Designing a minibinder against D-aminoacyl-tRNA deacylase

An exposed strand edge poses a two-part chemical problem. Its backbone amides and carbonyls need hydrogen-bond partners in register, while the surrounding mix of greasy and polar side chains needs a surface that fits without pushing those partners away. That was the problem at this site on D-aminoacyl-tRNA deacylase from Kushneria phosphatilytica, approached here with a 79-residue minibinder.

Target sequence: MRALIQRVTHAEVQVAKETVGAIDQGLLALIGIEPDDTAERSDKLLHKLLNYRIFGDDNGRMNRSVCDVEGGLLLVSQFTLVADTSRGMRPGFSRAAPPEIGERWFTHLVEQARARWSNVATGRFGAEMQISLTNDGPVTFLLET

Starting binder: MKFEILITIAAGRSDEVREEYEEIAERQPDDDEDAAELLIDALELAAESDEGDSVEGAVAYRNEDTGTVAVLRVEITRI

Every structure here was computed and every binding outcome inferred from those structures, with nothing measured.

In the starting model, the binder's first strand ran antiparallel to the target's edge. Binder residues Met1, Phe3, Ile5, Ile7 and Ile9 made backbone hydrogen bonds with target residues Gly137, Asn135, Leu133, Ile131 and Met129, respectively. The binder's second helix rested against the target's Leu4, Pro138 and Leu142. Each design below was made from the best one so far, called the template.

1. Given Thr8→Leu + Ile9→Leu + Asp32→Asn + Asp65→Glu, the binder was predicted to bind far worse, and it could not be placed reliably on the target. In the template, Ile9 lay against the target's Gln78 and Ile131, Thr8 grazed its Met129 and Gln130, and the two loop aspartates had no lasting contact. Losing two adjacent β-branched residues, which favor extended backbone, may have weakened the pairing strand.

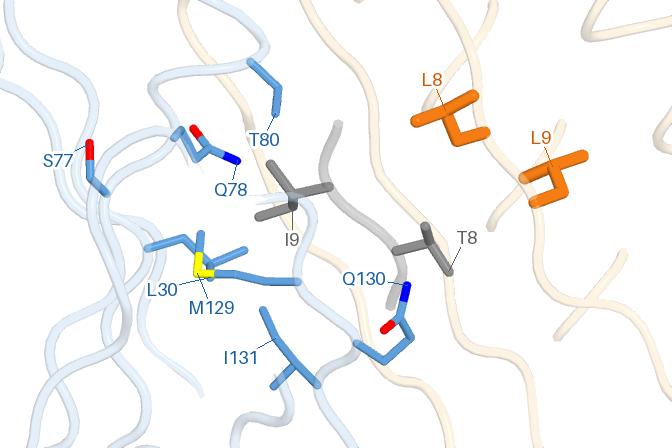
Binder edits Ile9→Leu and Thr8→Leu overlaid on the template's pose near target Gln78, Met129, Gln130 and Ile131, with old side chains gray, new ones orange and target residues blue. Dashes in these pictures mark polar contacts in a single prediction; the text follows the consensus of the predictions, so the two can differ.

2. The model suggested that Phe3→Trp + Ile7→Val + Tyr61→Trp + Arg62→Thr greatly hindered recognition. Both first-strand positions kept their backbone bonds, Trp3 added packing against the target's Asn135, and Trp61 on the second strand reached its Thr80. Thr62 skimmed the target's Thr85 and Ser86, and binder Thr8 gained a hydrogen bond to target Gln130. These added contacts did not explain the loss.

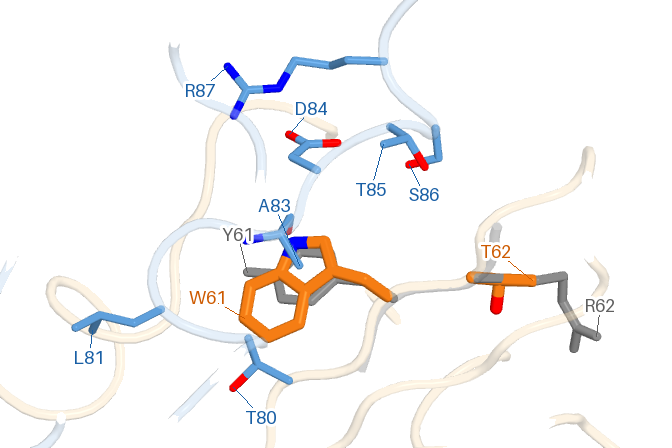
Binder edits Tyr61→Trp and Arg62→Thr near target Thr80, Thr85 and Ser86.

3. The Lys2→Tyr + Thr8→Ala design was computed to bind much less tightly than the template. Lys2 had rested on the target's Thr134, and Thr8 had only brushed the edge, but the new design had no dependable bound arrangement. Alanine is a poorer strand former than threonine, which may have mattered, although its effect could not be separated from the tyrosine's.

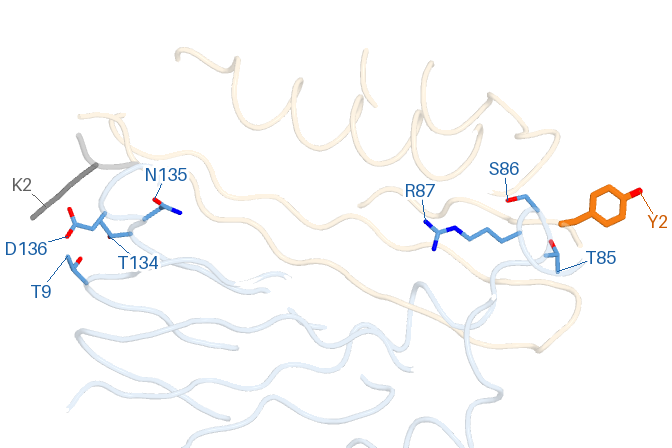
Binder edit Lys2→Tyr overlaid on the template's pose near target Thr9, Thr134 and Asp136.

4. With Ala11→Leu + Leu43→Asn + Tyr61→Phe + Leu72→Tyr, the binder was expected to bind far worse. No convincing complex emerged. In the template, Ala11 touched the target's Phe79, helical Leu43 covered its Pro138, Leu72 on the third strand grazed its Gln78, and Tyr61 had no steady partner. A polar asparagine could have cost both helix stability and nonpolar packing, but it was only one of four suspects.

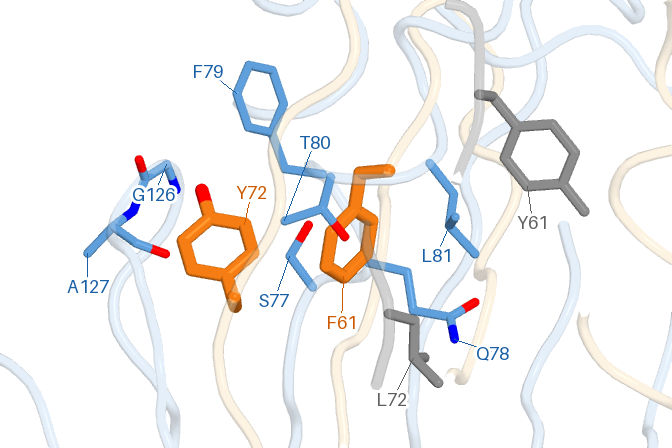
Binder edits Tyr61→Phe and Leu72→Tyr overlaid on the template's pose near target Gln78, Phe79 and Thr80.

5. Modelling indicated that Met1→Leu + Asp32→Leu + Asp34→Asn + Asn63→Lys severely hindered recognition, leaving the binder's position uncertain. Met1 had bonded through its backbone to the target's Gly137, Asp34 had lightly touched its Arg2, and the other two had no regular contact. Removing two acids and adding a lysine made the binder more positive, possibly a poor match for that arginine.

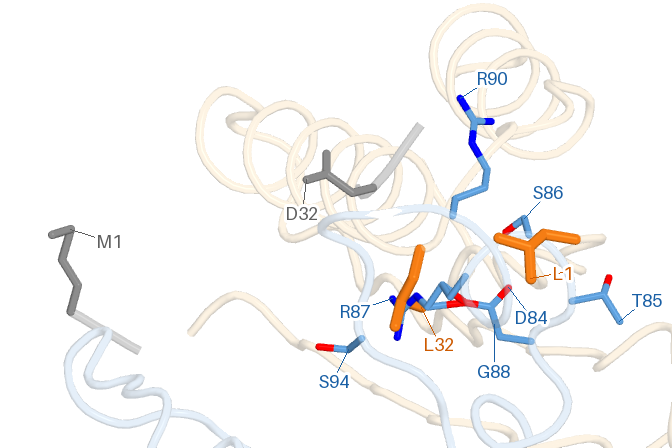
Binder edits Asp32→Leu and Met1→Leu overlaid on the template's pose, with target Thr85, Arg87 and Arg90.

6. The Ile9→Thr + Arg62→Leu design was predicted to bind about as tightly as the template and was not kept. Thr9 gave up packing against the target's Gln78 and Ile131, but retained the backbone pairing with its Met129 and added a hydrogen bond to that residue's backbone. Leu62 brushed the target's Gly92 and Phe93, while binder Asp32 and Ala35 picked up target Thr85 and Thr80, respectively. The new contacts may have offset the lost packing.

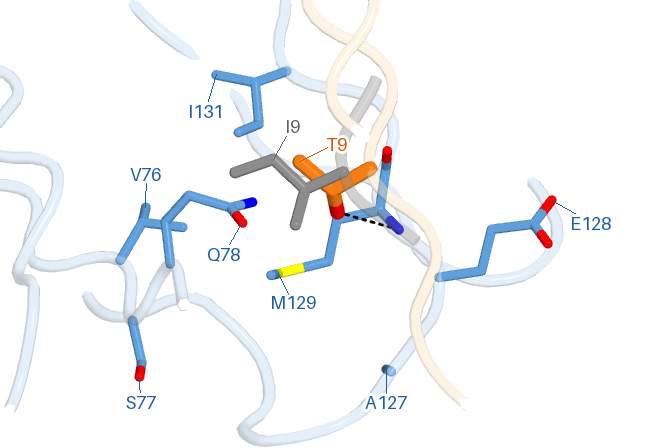
Binder edit Ile9→Thr near target Gln78, Met129 and Ile131.

7. Given Ala36→Leu + Glu64→Arg, the binder was predicted to bind worse. Ala36, on the second helix, had fitted against the target's Leu4 and Leu142, whereas leucine kept only Leu4. Arg64 gained packing and a hydrogen bond at the target's Thr85 from a previously idle loop position. One reading was that the helix sat too close to the target to accommodate a larger residue comfortably.

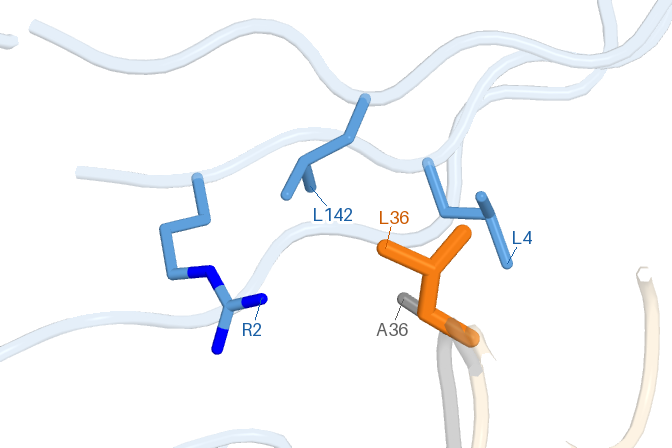
Binder edit Ala36→Leu near target Arg2, Leu4 and Leu142.

8. The model suggested that Ile7→Trp + Thr8→Leu + Asp32→Tyr + Val71→Asn strongly hindered recognition, and it offered no trustworthy placement. Ile7 had both paired with and leaned on the target's Ile131, while binder Asp32 and Val71 had no stable contact. A bulky indole next to the loss of Thr8 may have distorted the pairing strand, and asparagine may have unsettled the binder's third strand.

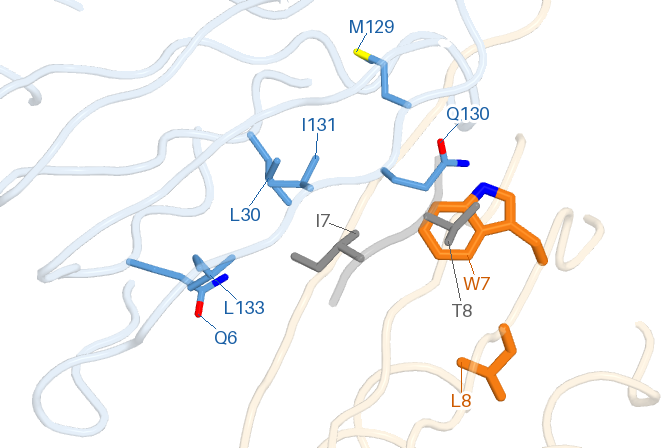
Binder edits Ile7→Trp and Thr8→Leu overlaid on the template's pose near target Leu30, Gln130, Ile131 and Leu133.

9. The Ile5→Val + Ala11→Gly + Ile40→Thr + Ala70→Thr design roughly matched the template in predicted binding, so the template stayed. Val5 held on to the target's Leu133 but lost its Asn135, and Gly11 lost its Phe79. In apparent compensation, Thr40 and Thr70 settled against the target's Thr140 and Thr80, respectively, and binder Lys2 formed a salt bridge with target Asp136.

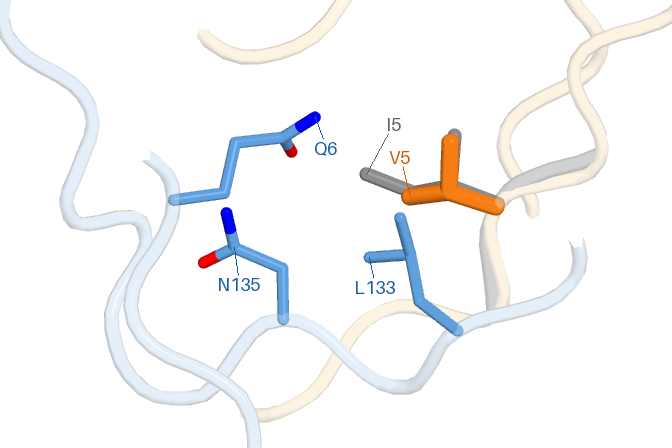
Binder edit Ile5→Val near target Gln6, Leu133 and Asn135.

10. With Phe3→Asp + Tyr61→Trp, the binder was expected to bind far worse. Asp3 kept the backbone bond to the target's Asn135 but no longer covered its Pro138, a nonpolar ring better suited to an aromatic partner than a carboxylate. Trp61 again reached the target's Thr80. Since design 2 shared this tryptophan and also fell sharply, either edit could have been responsible.

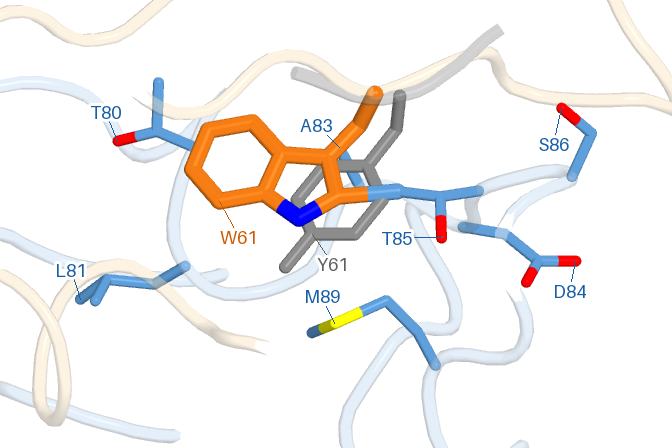
Binder edit Tyr61→Trp near target Thr80, Leu81 and Ala83.

11. Modelling indicated that Glu4→Asp + Ala35→Gly enhanced recognition, and this design became the template. Glu4 had only grazed the target's Leu133, whereas the shorter aspartate hydrogen-bonded to its Thr134. Ala35 had skimmed the target's Leu4 and Leu81, whereas glycine made a backbone-to-backbone bond with its Thr80. Binder Ile40 also settled onto target Leu4. Removing a methyl group plausibly let the helix approach more closely, though neither edit was tested alone.

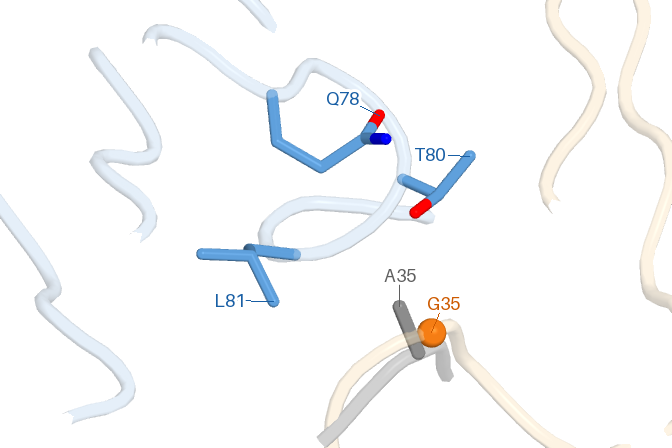
Binder edit Ala35→Gly near target Gln78, Thr80 and Leu81.

12. The Lys2→Arg + Leu43→Phe design was computed to bind less tightly than the new template. Lys2 had lain across the target's Thr134 and Asp136, but arginine made only glancing contact with its Thr9, Thr134 and Asn135. Phe43 kept leucine's contact with the target's Thr140 and added its Gln6. The looser fit at the start of the strand may have outweighed that addition, even with the charge preserved.

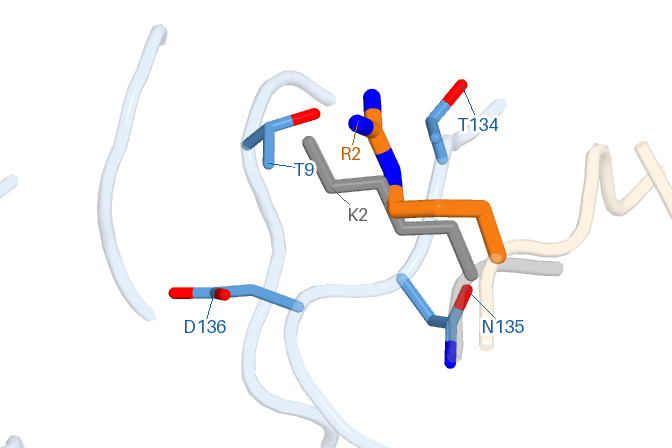
Binder edit Lys2→Arg near target Thr9, Thr134, Asn135 and Asp136.

13. Given Ile7→Leu + Ala11→Val, the binder was predicted to bind about the same, and the edits were not carried forward. Leu7 kept the pairing with the target's Ile131 and extended its packing to target Leu30 and Leu133. Val11, like alanine, rested on the target's Phe79. Meanwhile binder Thr68 lost target Phe93, which may have cancelled any gain.

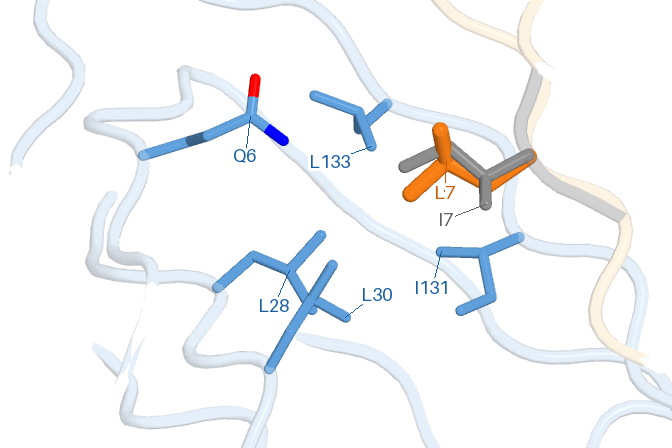
Binder edit Ile7→Leu near target Leu30, Ile131 and Leu133.

14. The model suggested that Thr8→Pro + Arg13→Leu + Asp31→Ser + Tyr61→Ala greatly hindered recognition, with no settled binding mode. Tyr61, which lacked a steady partner at the start, was by now nestled among the target's Thr80, Ala83, Pro91, Gly92 and Phe93, a space alanine could hardly fill. Proline also lacks an amide hydrogen and tends to break strands. Both seemed likelier causes than the loop edits, whose positions had little or no contact.

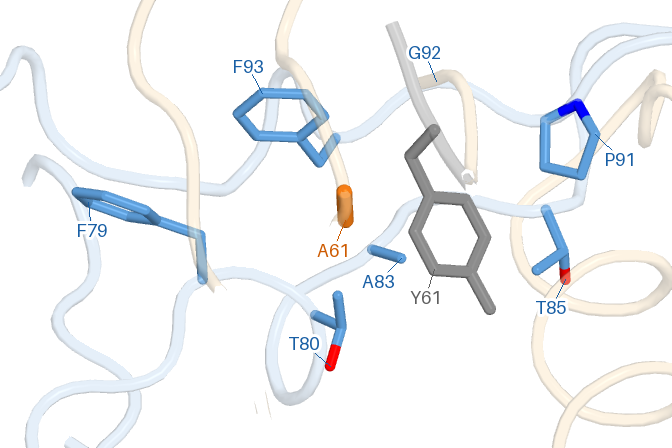
Binder edit Tyr61→Ala overlaid on the template's pose near target Phe79, Thr80, Pro91 and Phe93.

15. The Ile7→Met + Ala11→Tyr + Asp31→Gln + Asp65→Glu design was predicted to bind more tightly, and all four edits entered the template. Met7 kept the target's Ile131 and reached its Leu30. Tyr11 spread across the target's Phe79, Phe93 and Pro99, where alanine had met only Phe79. Gln31 remained marginal and Glu65 had no lasting contact. Binder Ile9 gained packing on target Met129, while binder Ala10, Ala36 and Leu72 eased off target Glu128, Leu4 and Gln78, respectively. Because design 13 had reached Leu30 without net benefit, the aromatic packing looked the likelier contributor, though it was never isolated.

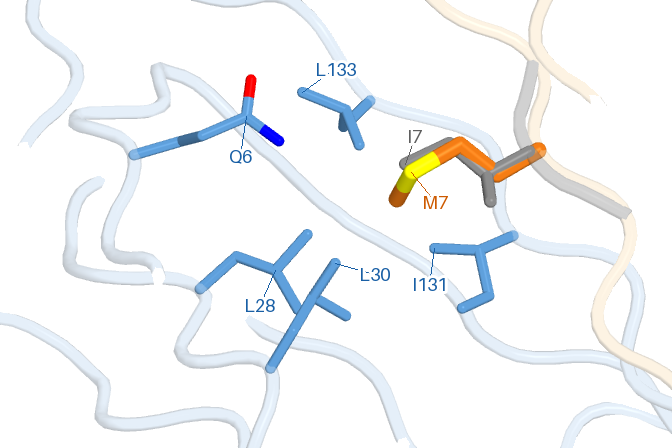
Binder edit Ile7→Met near target Leu28, Leu30, Ile131 and Leu133.

16. With Asp4→Thr + Leu6→Ala + Ala36→Glu + Leu72→Lys, the binder was expected to bind far worse. Glu36 formed a salt bridge with the target's Arg2 in place of alanine's packing on its Leu142, and Lys72 hydrogen-bonded to its Gln78. However, Thr4 lost the bond to target Thr134 and Ala6 lost target Ser132. Binder Gly35 and Val59 also let go of target Thr80, as did Tyr11 of target Phe79. The new polar contacts apparently came at the expense of the close fit.

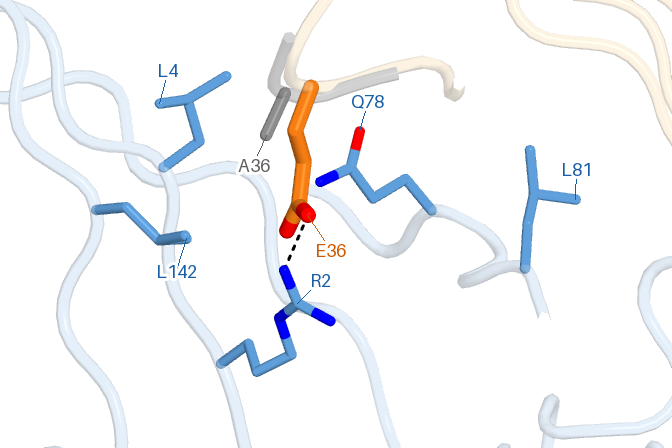
Binder edit Ala36→Glu near target Arg2, Leu4 and Leu142.

17. Modelling indicated that Thr8→Leu + Tyr61→Ala severely hindered recognition, and no reliable complex formed. Thr8 had only skimmed the target's Glu128, Met129 and Gln130, whereas Tyr61 had bridged its Thr80 and the loop from Pro91 to Phe93. This echoed design 14 without the proline, pointing toward the missing ring, although the strand edit remained a possible cause.

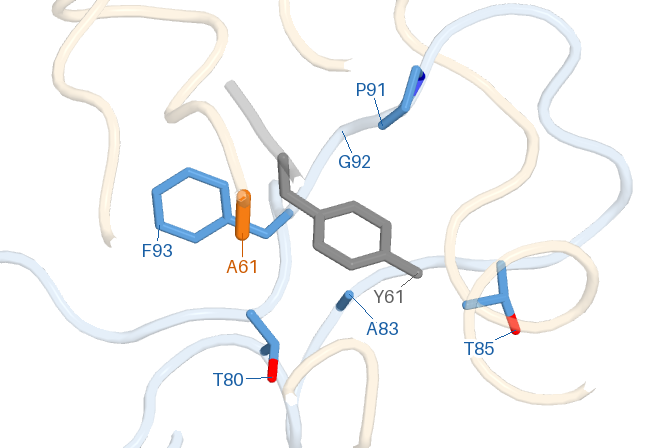
Binder edit Tyr61→Ala overlaid on the template's pose near target Thr80, Ala83, Pro91 and Phe93.

18. The Thr8→Leu + Glu44→Ser design was computed to bind less tightly than the template. Leu8 leaned on the target's Glu128, and binder position 44 had no steady contact before or after, so the contacts did not explain the decline. Threonine's preference for strands might have. The smaller loss than in design 17, which shared Leu8, suggested that removing Tyr61 had done additional harm there.

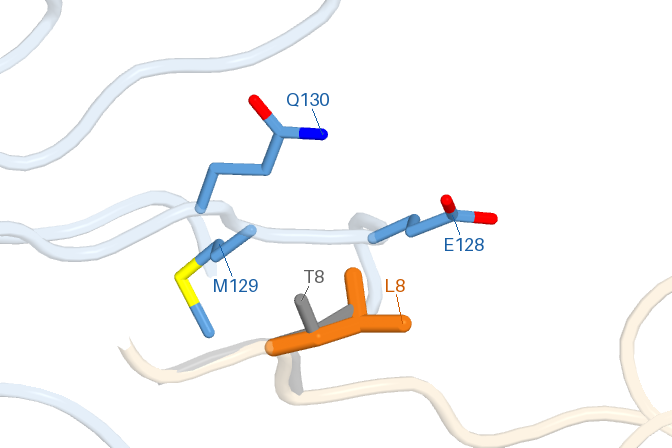
Binder edit Thr8→Leu near target Glu128, Met129 and Gln130.

The best overall was design 15, carrying Glu4→Asp + Ile7→Met + Ala11→Tyr + Asp31→Gln + Ala35→Gly + Asp65→Glu relative to the start. It was predicted to bind better than the starting binder, with a confidently modelled interface.

Final binder: MKFDILMTIAYGRSDEVREEYEEIAERQPDQDEDGAELLIDALELAAESDEGDSVEGAVAYRNEETGTVAVLRVEITRI

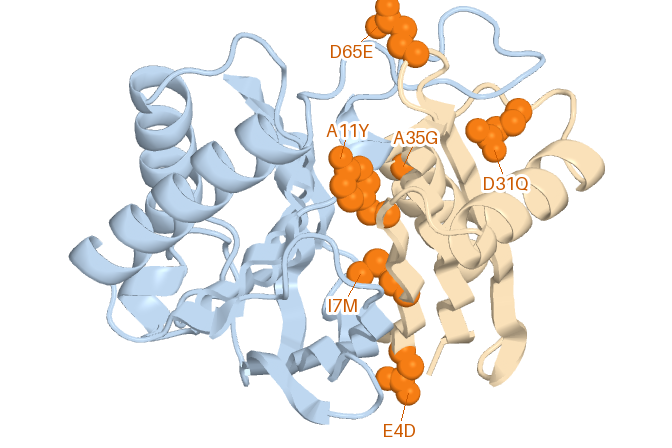
The whole final complex, with the target pale blue, the binder pale orange and side chains that differ from the start as orange spheres.

The predictions favored, first, an intact binder strand paired along the target from Met129 to Gly137. On that strand they favored Lys2 and Asp4 beside the target's Thr134, Phe3 over its Pro138, and medium-sized nonpolar residues at binder positions 5 and 7 against its Leu133, Ile131 and Leu30. Binder position 9 tolerated either isoleucine or threonine. Every design that replaced Thr8 fared worse despite its light contact, although always alongside other edits.

Beyond the strand, the best model placed binder Tyr11 on the target's Phe79, Phe93 and Pro99, and binder Tyr61 between its Thr80 and Phe93. The second helix kept small residues at positions 35 and 36, facing target Thr80 and Leu142, with binder Leu39 and Ile40 covering target Leu4 and nearby binder Asp34 pairing with target Arg2. The predictions argued against replacing binder Tyr61, enlarging position 36, putting poor strand formers at position 8, or trading close packing for an extra salt bridge.